# Side-chain changes in an antibody Fv designed against IscR

IscR is a bacterial helix-turn-helix transcriptional regulator. The site addressed here was a largely helical surface with adjoining loops, where charged and polar side chains lay beside nonpolar patches.

Target sequence: MLISTKGRYALRVMIDLAEHQADGFIPLRTIAQRQGISEKYLESIIKLLVKAKLLAGLRGKGGGYRLTMAPEQYTVGSILRLTEDSMAPVSCLEPGAEVCSRSGECRTLALWRGLDKVISDYLNGVTLADLMHTDPEGFDYVI

Starting Fv: VH: EVQLVESGGGLVQPGGSLRLSCAASGYTSLLPLQHWVRQAPGKGLEWVARVNTDSGSISYNQKFKGRFTLSVDNSKNTAYLQMNSLRAEDTAVYYCARQRPTWWGQGTLVTVSS VL: DIQMTQSPSSLSASVGDRVTITCRSSQSVLTLVGRNSLHWYQQKPGKAPKLLIYTASRLGSGVPSRFSGSGSGTDFTLTISSLQPEDFATYFCSQSLLYPVTFGQGTKVEIK

Here is the predicted structure of the unmutated complex.
């Protein structure tokens, strides 16, 4: 199993938008500058996230992108399910894998199924809010 | 937005069986960890089981020794708790809940009495 | 299993009082991502639990700012800065780091 650059960058984009949620819609260029991601590559990631309704876009001046839900309502597992072709630890557990005639003979298959469950449970137990440094519901008070 | 509705509670005799349902709505496909938690009258909260609705992975409280079985029908966004060999001490309000738990249903009462 | 111990088991206080409830876990509930998997719930009679504080210190949705949480590792505190009549309830701490998920026995808060 290998998490792609697309997956890692999608998480960084989602965290950035969560940490700046109070700023409203955030222009693509601003996200790209903060995250050090090319605008063209970022656009491809954001299109995927908007299509899946994890982000909302607003066109025109003053527009940009924002989260559609509270940061606590997104899990890392759910975000990576959009960006990764497979989260399986070995190829025989990948979606659409052929039914292996040797599955009953594979002495390690139960081991890999156990690892797959551990990975899924871990990633689905981590929320976007867990990865934020700032309070999901507000700004720091400087009074 | 995230809503959880339990059903299937009622009165059952000791040794009997009952199946509880938890219907979920409001972006729950993004929140795959669904729990059952119970509370006996006047008592604290006790975790029963959890399913990962994405992977099908289940974890049970060993206290129940296989008497309770959790299953999921993702086409209906519904989880089920099958309770067998019920005892008087299983009398409780049964809640379904999501994630930490973060969101809770209103509960369904199970009464085990002769 | 991780045991959760709350103190006190009950208390009485006047409206406007500062109330403090403590929770101790039998082992650290700190996750690998640096959050304490320790949560606080409010439960009113006949109602489901409501999340007040998650990950030790973060306010749940719609929770008044008079509620706050603090602590790390094994020792945690829920504070109500100015007790209101609607805060009559039982409060539970919980850990969700390891299964089984476990809860404190609860603290009943009564308002004089």
């Amino acid at each position: 199993m290998l998490i792609s650059t697309k997956g890692r960058y999608a998480l960084r984009v989602m965290i950035d938008l969560a940490e700046h949620q109070a700023d409203g819609f955030i222009p693509l260029r601003t996200i790209a500058q903060r995250q050090g991601i090319s605008e063209k590559y970022l656009e491809s990631i954001i299109k995927l996230l908007v299509k899946a309704k994890l982000l909302a876009g607003l066109r025109g001046k003053g527009g940009g992108y924002r989260l559609t839900m509270a940061p606590e309502q997104y899990t890392v597992g759910s975000i990576l399910r959009l960006t990764e072709d497979s989260m399986a630890p070995v190829s025989c557990l990948e979606p659409g894998a052929e039914v292996c005639s040797r599955s009953g003979e594979c002495r390690t298959l139960a081991l890999w199924r156990g690892l797959d469950k551990v990975i899924s449970d871990y990633l689905n137990g981590v929320t976007l809010a867990d990865l934020m440094h700032t309070d999901p519901e507000g700004f720091d008070y400087v009074i | 937005e995230v809503q959880l509705v339990e059903s299937g509670g009622g009165l059952v005799q000791p040794g009997g069986s009952l199946r509880l349902s938890c219907a979920a709505s409001g972006y729950t496909s993004l929140l795959p960890l669904q729990h059952w938690v119970r509370q006996a009258p006047g008592k604290g909260l006790e975790w029963v089981a959890r399913v990962n609705t994405d992977s099908g992975s289940i974890s049970y409280n060993q206290k129940f020794k296989g008497r309770f079985t959790l299953s999921v029908d993702n086409s209906k966004n519904t989880a089920y708790l099958q309770m067998n060999s019920l005892r008087a001490e299983d009398t409780a309000v049964y809640y379904c809940a999501r994630q930490r738990p973060t969101w809770w249903g209103q509960g369904t009462l199970v009464t085990v009495s002769s | 299993d991780i045991q959760m111990t709350q103190s006190p088991s009950s208390l009485s206080a006047s409206v406007g009082d500062r109330v403090t409830i403590t929770c101790r876990s039998s082992q650290s509930v700190l996750t690998l991502v640096g959050r304490n998997s320790l949560h606080w719930y409010q439960q009113k009679p006949g109602k489901a639990p409501k999340l007040l504080i998650y990950t030790a210190s973060r306010l749940g949705s719609g929770v008044p700012s008079r509620f706050s949480g603090s602590g790390s590792g094994t020792d945690f505190t829920l504070t109500i800065s100015s007790l209101q009549p609607e805060d009559f309830a039982t409060y539970f701490c919980s850990q969700s780091l390891l299964y089984p998920v476990t809860f404190g026995q609860g603290t009943k808060v009564e308002i004089k």

All structures and outcomes below were computed, and none was measured. Numbering is sequential along each chain rather than by an antibody scheme. Binder residues are labelled heavy or light, and their contact partners belong to the target. Each design was built on and compared with the current lead, initially the starting Fv.

## 1. Heavy R100I and light S61T

Heavy Arg100, in CDR-H3, formed salt bridges with Glu72 and Asp130 and a hydrogen bond with Thr127, while light Ser61 only grazed Glu137. Predicted affinity decreased sharply, and no reliable pose emerged. Isoleucine offers neither charge nor side-chain hydrogen bonds to these acidic residues, making it a likelier cause than the conservative light-chain change.

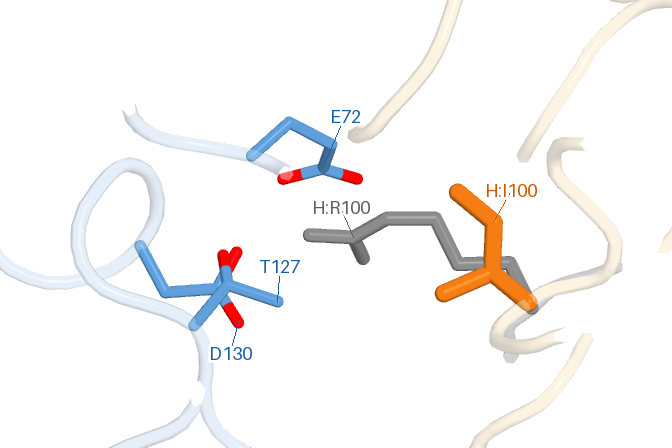
Heavy R100I overlaid on the earlier pose near target Glu72, Thr127 and Asp130, with the old side chain gray, the new one orange and target residues blue. Throughout, dashed lines are the polar contacts of just the one model drawn; the discussion ignores those that don't recur across predictions.

## 2. Heavy R50Y and light V33D

Heavy Arg50, in CDR-H2, paired with Asp121, and light Val33, in CDR-L1, rested against Leu131. The design scored far below the current lead and could not be placed with confidence. Either change could have been responsible: tyrosine cannot form the salt bridge, and aspartate brings charge to a nonpolar contact near the acidic Asp130.

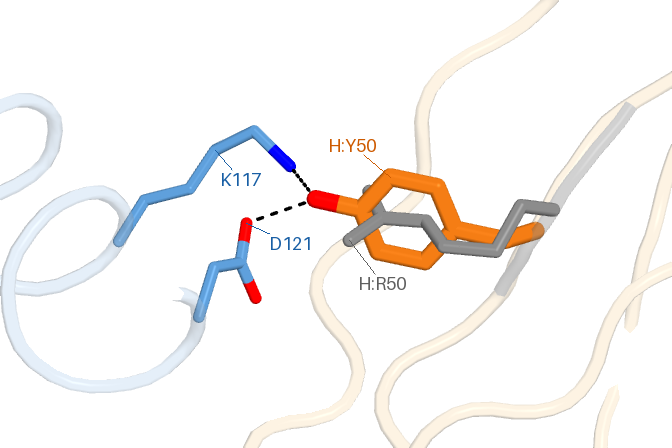
Heavy R50Y with target Lys117 and Asp121.

## 3. Heavy D54Y and light V33Y

Heavy Asp54 made a salt bridge with Arg81 and a hydrogen bond with Asn124; light Val33 contacted Leu131. Together the changes were predicted to be neutral, and neither was kept. Heavy Tyr54 packed against Ser78, Arg81 and Asn124, and light Tyr33 against Tyr122, Val126 and Asp130. Broader packing may have offset the lost polar contacts, which included backbone hydrogen bonds from heavy Ser29 and Leu30.

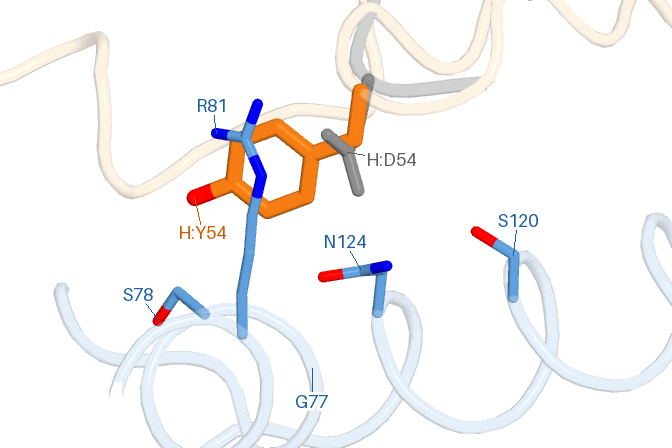
Heavy D54Y with target Ser78, Arg81 and Asn124.

## 4. Heavy Y27E, light L32Y and light R35Y

Heavy Tyr27 lay against Met69, light Leu32 brushed Tyr122, and light Arg35 hydrogen-bonded to the backbone of Asp130 and Met132. This was a much poorer predicted binder, with no dependable pose. Placing a charge beside methionine and removing arginine's hydrogen-bond donors were both plausible costs, but their effects could not be separated.

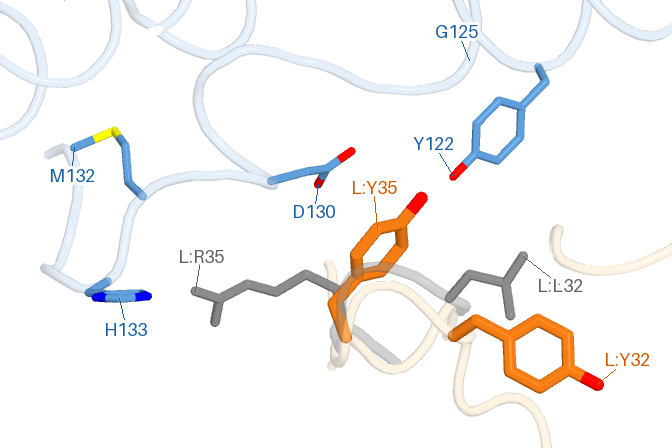
Light R35Y and L32Y overlaid on the earlier pose near target Tyr122, Asp130 and Met132.

## 5. Heavy S29W, light V33I and light S57N

Heavy Ser29, in CDR-H1, made a backbone hydrogen bond to Arg81. Light Val33 touched Leu131, and light Ser57 had no persistent partner. The modelled interface improved, and this design became the current lead with all three changes.

Heavy Trp29 packed against Leu54, light Ile33 lay loosely against Tyr122, Val126, Asp130 and Leu131, and light Asn57 made no lasting contact. Covering a leucine with the large indole ring was a plausible source of the gain, although that change was not tested alone.

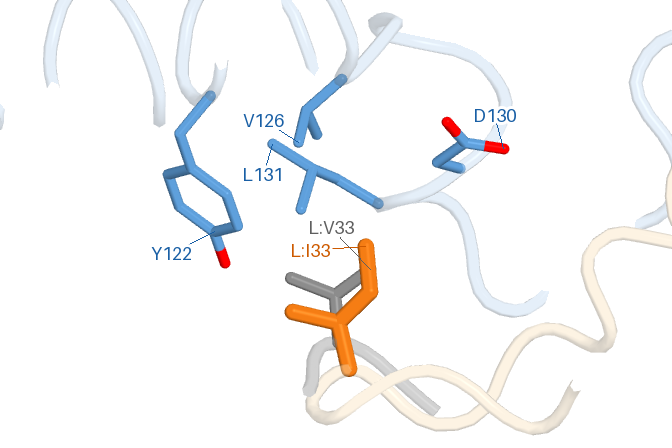
Light V33I with target Tyr122, Val126, Asp130 and Leu131.

## 6. Heavy L33H and R100H

Heavy Leu33 packed against Asn124, and heavy Arg100 engaged Glu72, Thr127 and Asp130. The combination was predicted to be strongly deleterious, and its placement on the target was uncertain. Histidine is shorter than arginine and mostly uncharged at neutral pH, so it probably could not bridge the acidic residues. Its effect at heavy position 33 remained unresolved.

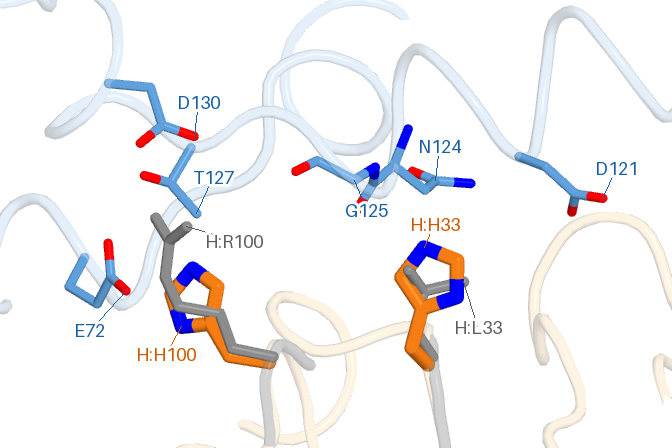
Heavy L33H and R100H overlaid on the earlier pose near target Glu72, Asn124, Thr127 and Asp130.

## 7. Heavy P32E and R100A

Heavy Pro32 sat against Asn124, while heavy Arg100 spanned Glu72 and Asp130. The design scored well below the current lead, again without a trustworthy pose. Alanine left nothing to pair with those carboxylates, and replacing proline may also have loosened CDR-H1.

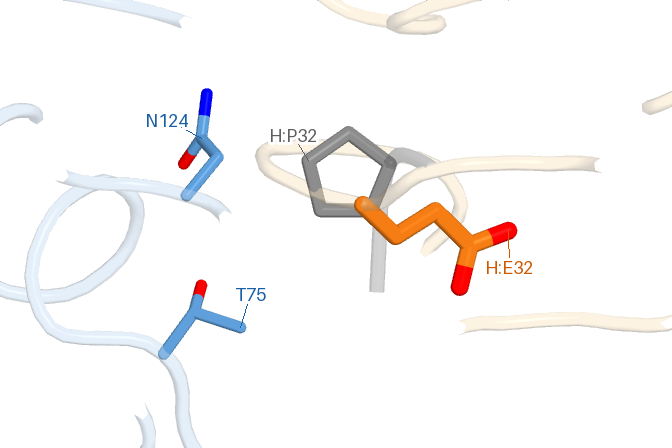
Heavy P32E overlaid on the earlier pose near target Thr75 and Asn124.

## 8. Heavy L30R

Heavy Leu30 nestled among Leu54, Met69 and Ser78, with its backbone hydrogen-bonded to Thr75. With this single change, predicted affinity decreased. Heavy Arg30 still reached Leu54 and Met69 but lost the Ser78 and Thr75 contacts, and heavy Tyr27 came away from Met69. A long, charged side chain appeared to fit this largely nonpolar patch less well than leucine.

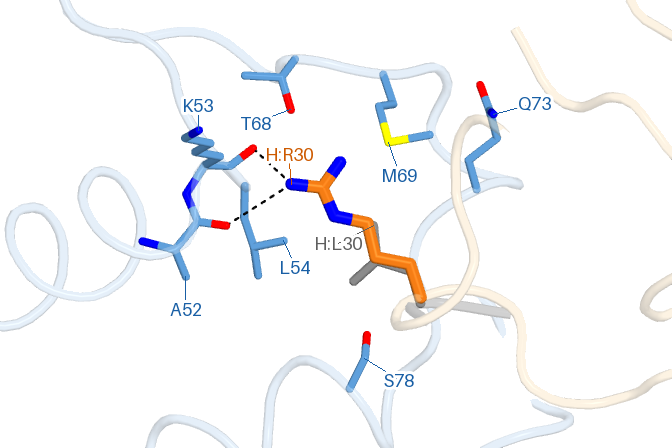
Heavy L30R with target Leu54, Met69 and Ser78.

## 9. Heavy L33F

Heavy Leu33, in CDR-H1, contacted Asn124. The change was predicted to be beneficial and was carried into the current lead. Heavy Phe33 kept that contact and extended to Asp121 and Gly125. Glycine leaves a helix surface open, which probably gave the flat ring room to lie against it.

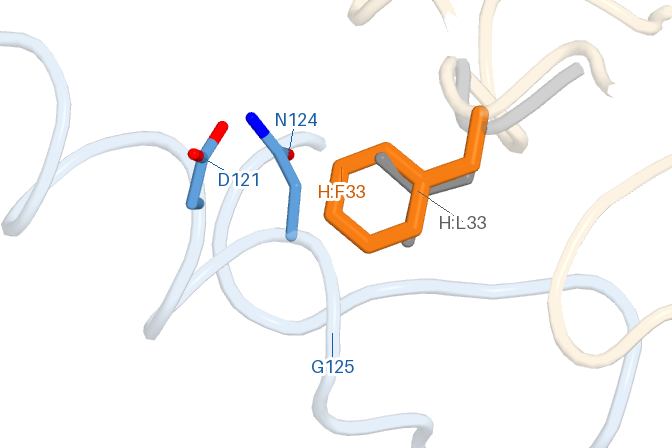
Heavy L33F with target Asp121, Asn124 and Gly125.

## 10. Heavy W29H, L30H and S55K

Heavy Trp29 and Leu30 both covered Leu54, with the leucine also touching Met69 and Ser78; heavy Ser55 skimmed Ser120. The modelled interface deteriorated markedly. Heavy His29 only grazed Arg81, and heavy His30 kept Met69 and the backbone bond to Thr75, but neither packed against Leu54. Heavy Lys55 gained a salt bridge with Asp116, which apparently could not compensate for the lost nonpolar packing.

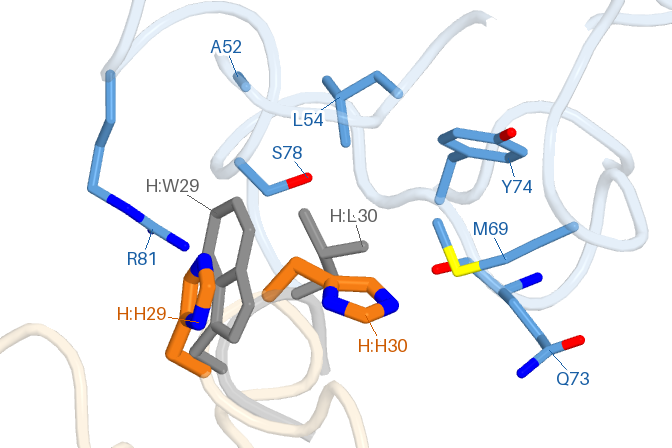
Heavy L30H and W29H with target Leu54, Met69, Ser78 and Arg81.

## 11. Heavy R100Y and light I33F

Heavy Arg100 held Glu72, Thr127 and Asp130, and in the current lead light Ile33 rested on Val126. The result was a far poorer predicted binder. Heavy Tyr100 made only glancing contact with the arginine's partners, and heavy Trp103 lost its packing on Glu72. Light Phe33 reached both Val126 and Leu131, and heavy Trp29 added Ser78 and Leu82, but the missing salt bridges probably outweighed this extra packing.

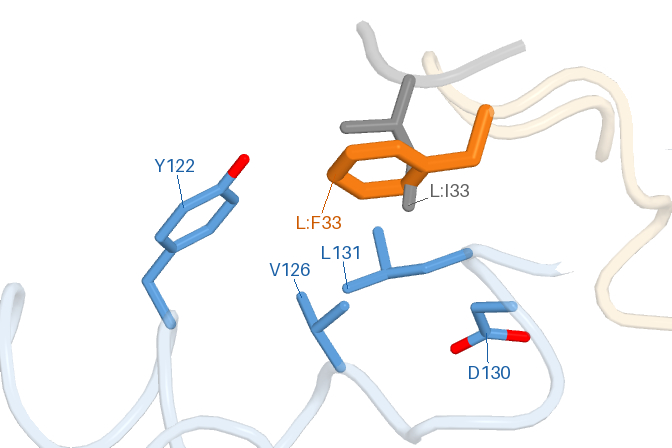
Light I33F with target Tyr122, Val126, Asp130 and Leu131.

## 12. Heavy T53S and light N36Y

Neither heavy Thr53, in CDR-H2, nor light Asn36, in CDR-L1, had a consistent target contact. The design scored above the current lead and replaced it, bringing both changes forward.

The new residues made no stable contact either. Elsewhere, heavy Tyr27 gained packing on Lys53, and backbone hydrogen bonds formed from heavy Gly26 to Gln73 and from heavy Leu30 to Ser78, while that from heavy Trp29 to Arg81 was lost. An indirect adjustment of the loops was possible, but the contacts did not reveal how either change helped.

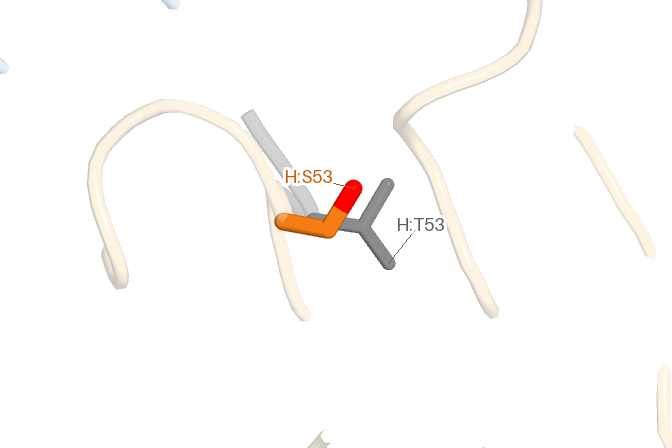
Heavy T53S, with no target residue near enough to be drawn.

## 13. Heavy P32Q

Heavy Pro32 packed against Asn124. On replacing it, the modelled interface deteriorated. Heavy Gln32 touched the same residue, so the contacts did not explain the difference. Proline's ring restricts the backbone and may have helped hold CDR-H1 in shape.

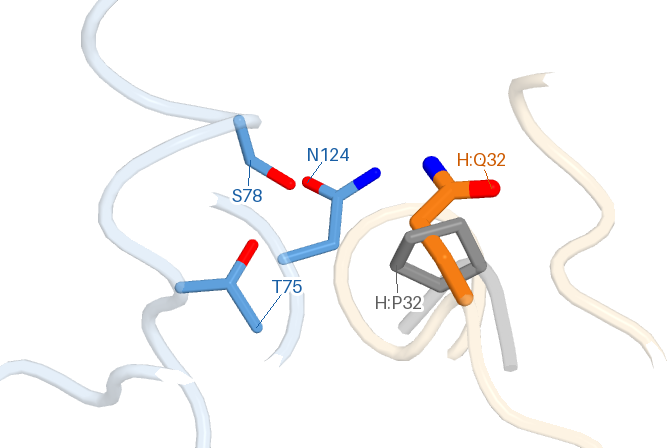
Heavy P32Q with target Thr75, Ser78 and Asn124.

## 14. Heavy L31R and N52H

Heavy Leu31 lay against Gln73, and heavy Asn52 hydrogen-bonded to Ser120, Asp121 and Asn124. Predicted affinity decreased steeply, with no convincing pose. The bulkier histidine may have disrupted the network around the small amide, though the new charge at heavy position 31 could also have contributed.

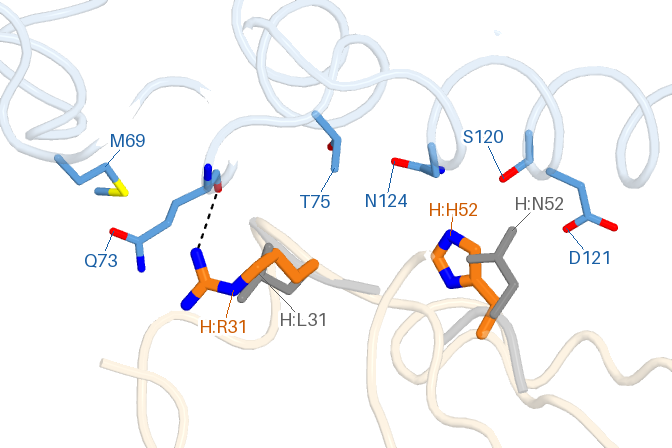
Heavy N52H and L31R with target Gln73, Ser120, Asp121 and Asn124.

## 15. Heavy Y27S, S57Y and R100H

Heavy Tyr27 packed against Lys53 and Met69, heavy Ser57 touched Lys117 and hydrogen-bonded to Asp121, and heavy Arg100 paired with Glu72 and Asp130. The set was predicted to be highly deleterious. Heavy Ser27 retained only Met69, heavy Tyr57 lost the hydrogen bond, and heavy His100 merely brushed Gly125, Thr127 and Asp130. Each change removed an interaction, so the cost may have been shared.

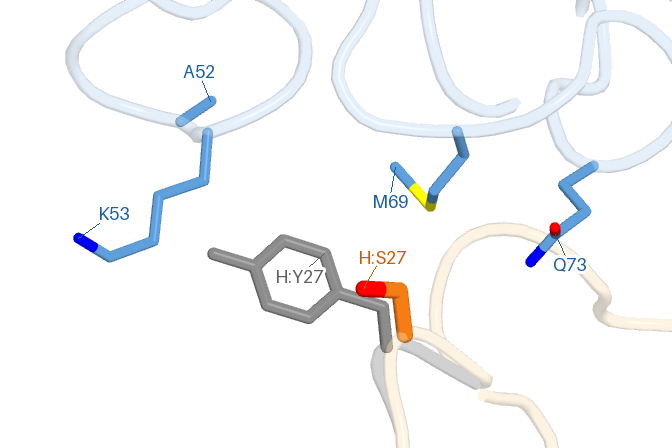
Heavy Y27S with target Lys53, Met69 and Gln73.

## The final design

Design 12 was the best overall. It carried heavy S29W, L33F and T53S with light V33I, N36Y and S57N, had a confidently modelled interface, and was a far better predicted binder than the starting Fv.

Final Fv: VH: EVQLVESGGGLVQPGGSLRLSCAASGYTWLLPFQHWVRQAPGKGLEWVARVNSDSGSISYNQKFKGRFTLSVDNSKNTAYLQMNSLRAEDTAVYYCARQRPTWWGQGTLVTVSS VL: DIQMTQSPSSLSASVGDRVTITCRSSQSVLTLIGRYSLHWYQQKPGKAPKLLIYTANRLGSGVPSRFSGSGSGTDFTLTISSLQPEDFATYFCSQSLLYPVTFGQGTKVEIK

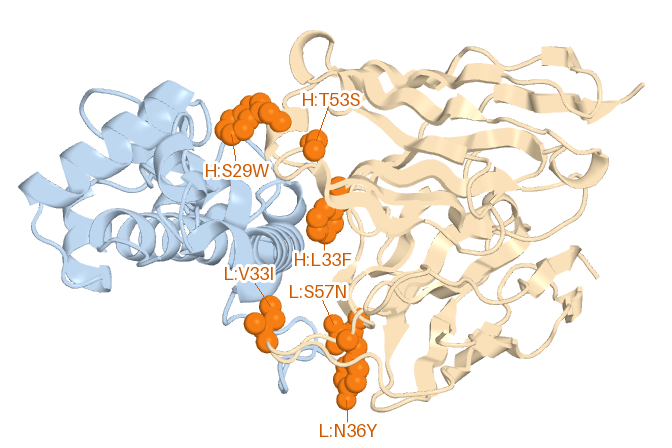
The final complex, with the target pale blue, the binder pale orange and side chains that differ from the start shown as orange spheres.

## What the predictions favored against IscR

The predictions favored arginine at heavy position 100, bridging target Glu72 and Asp130. Every design replacing it scored far lower, although each also carried other changes. Heavy Arg50, Asn52 and Ser57 around Asp121, and light Arg35 along the target backbone, also appeared worth keeping, on thinner evidence from combined changes.

In CDR-H1, the models preferred hydrophobic side chains: tryptophan at heavy 29 and leucine at heavy 30 over target Leu54, and phenylalanine at heavy 33 over Gly125, with proline retained at heavy 32. Single changes supported the choices at 30, 32 and 33. Heavy 54 and light 33 seemed more permissive, accepting tyrosines together with no net predicted change.

The predictions argued against putting charged or polar side chains on the Leu54 and Met69 patch, crowding the hydrogen bonds around Asp121, or trading the salt bridges to Glu72 and Asp130 for extra packing.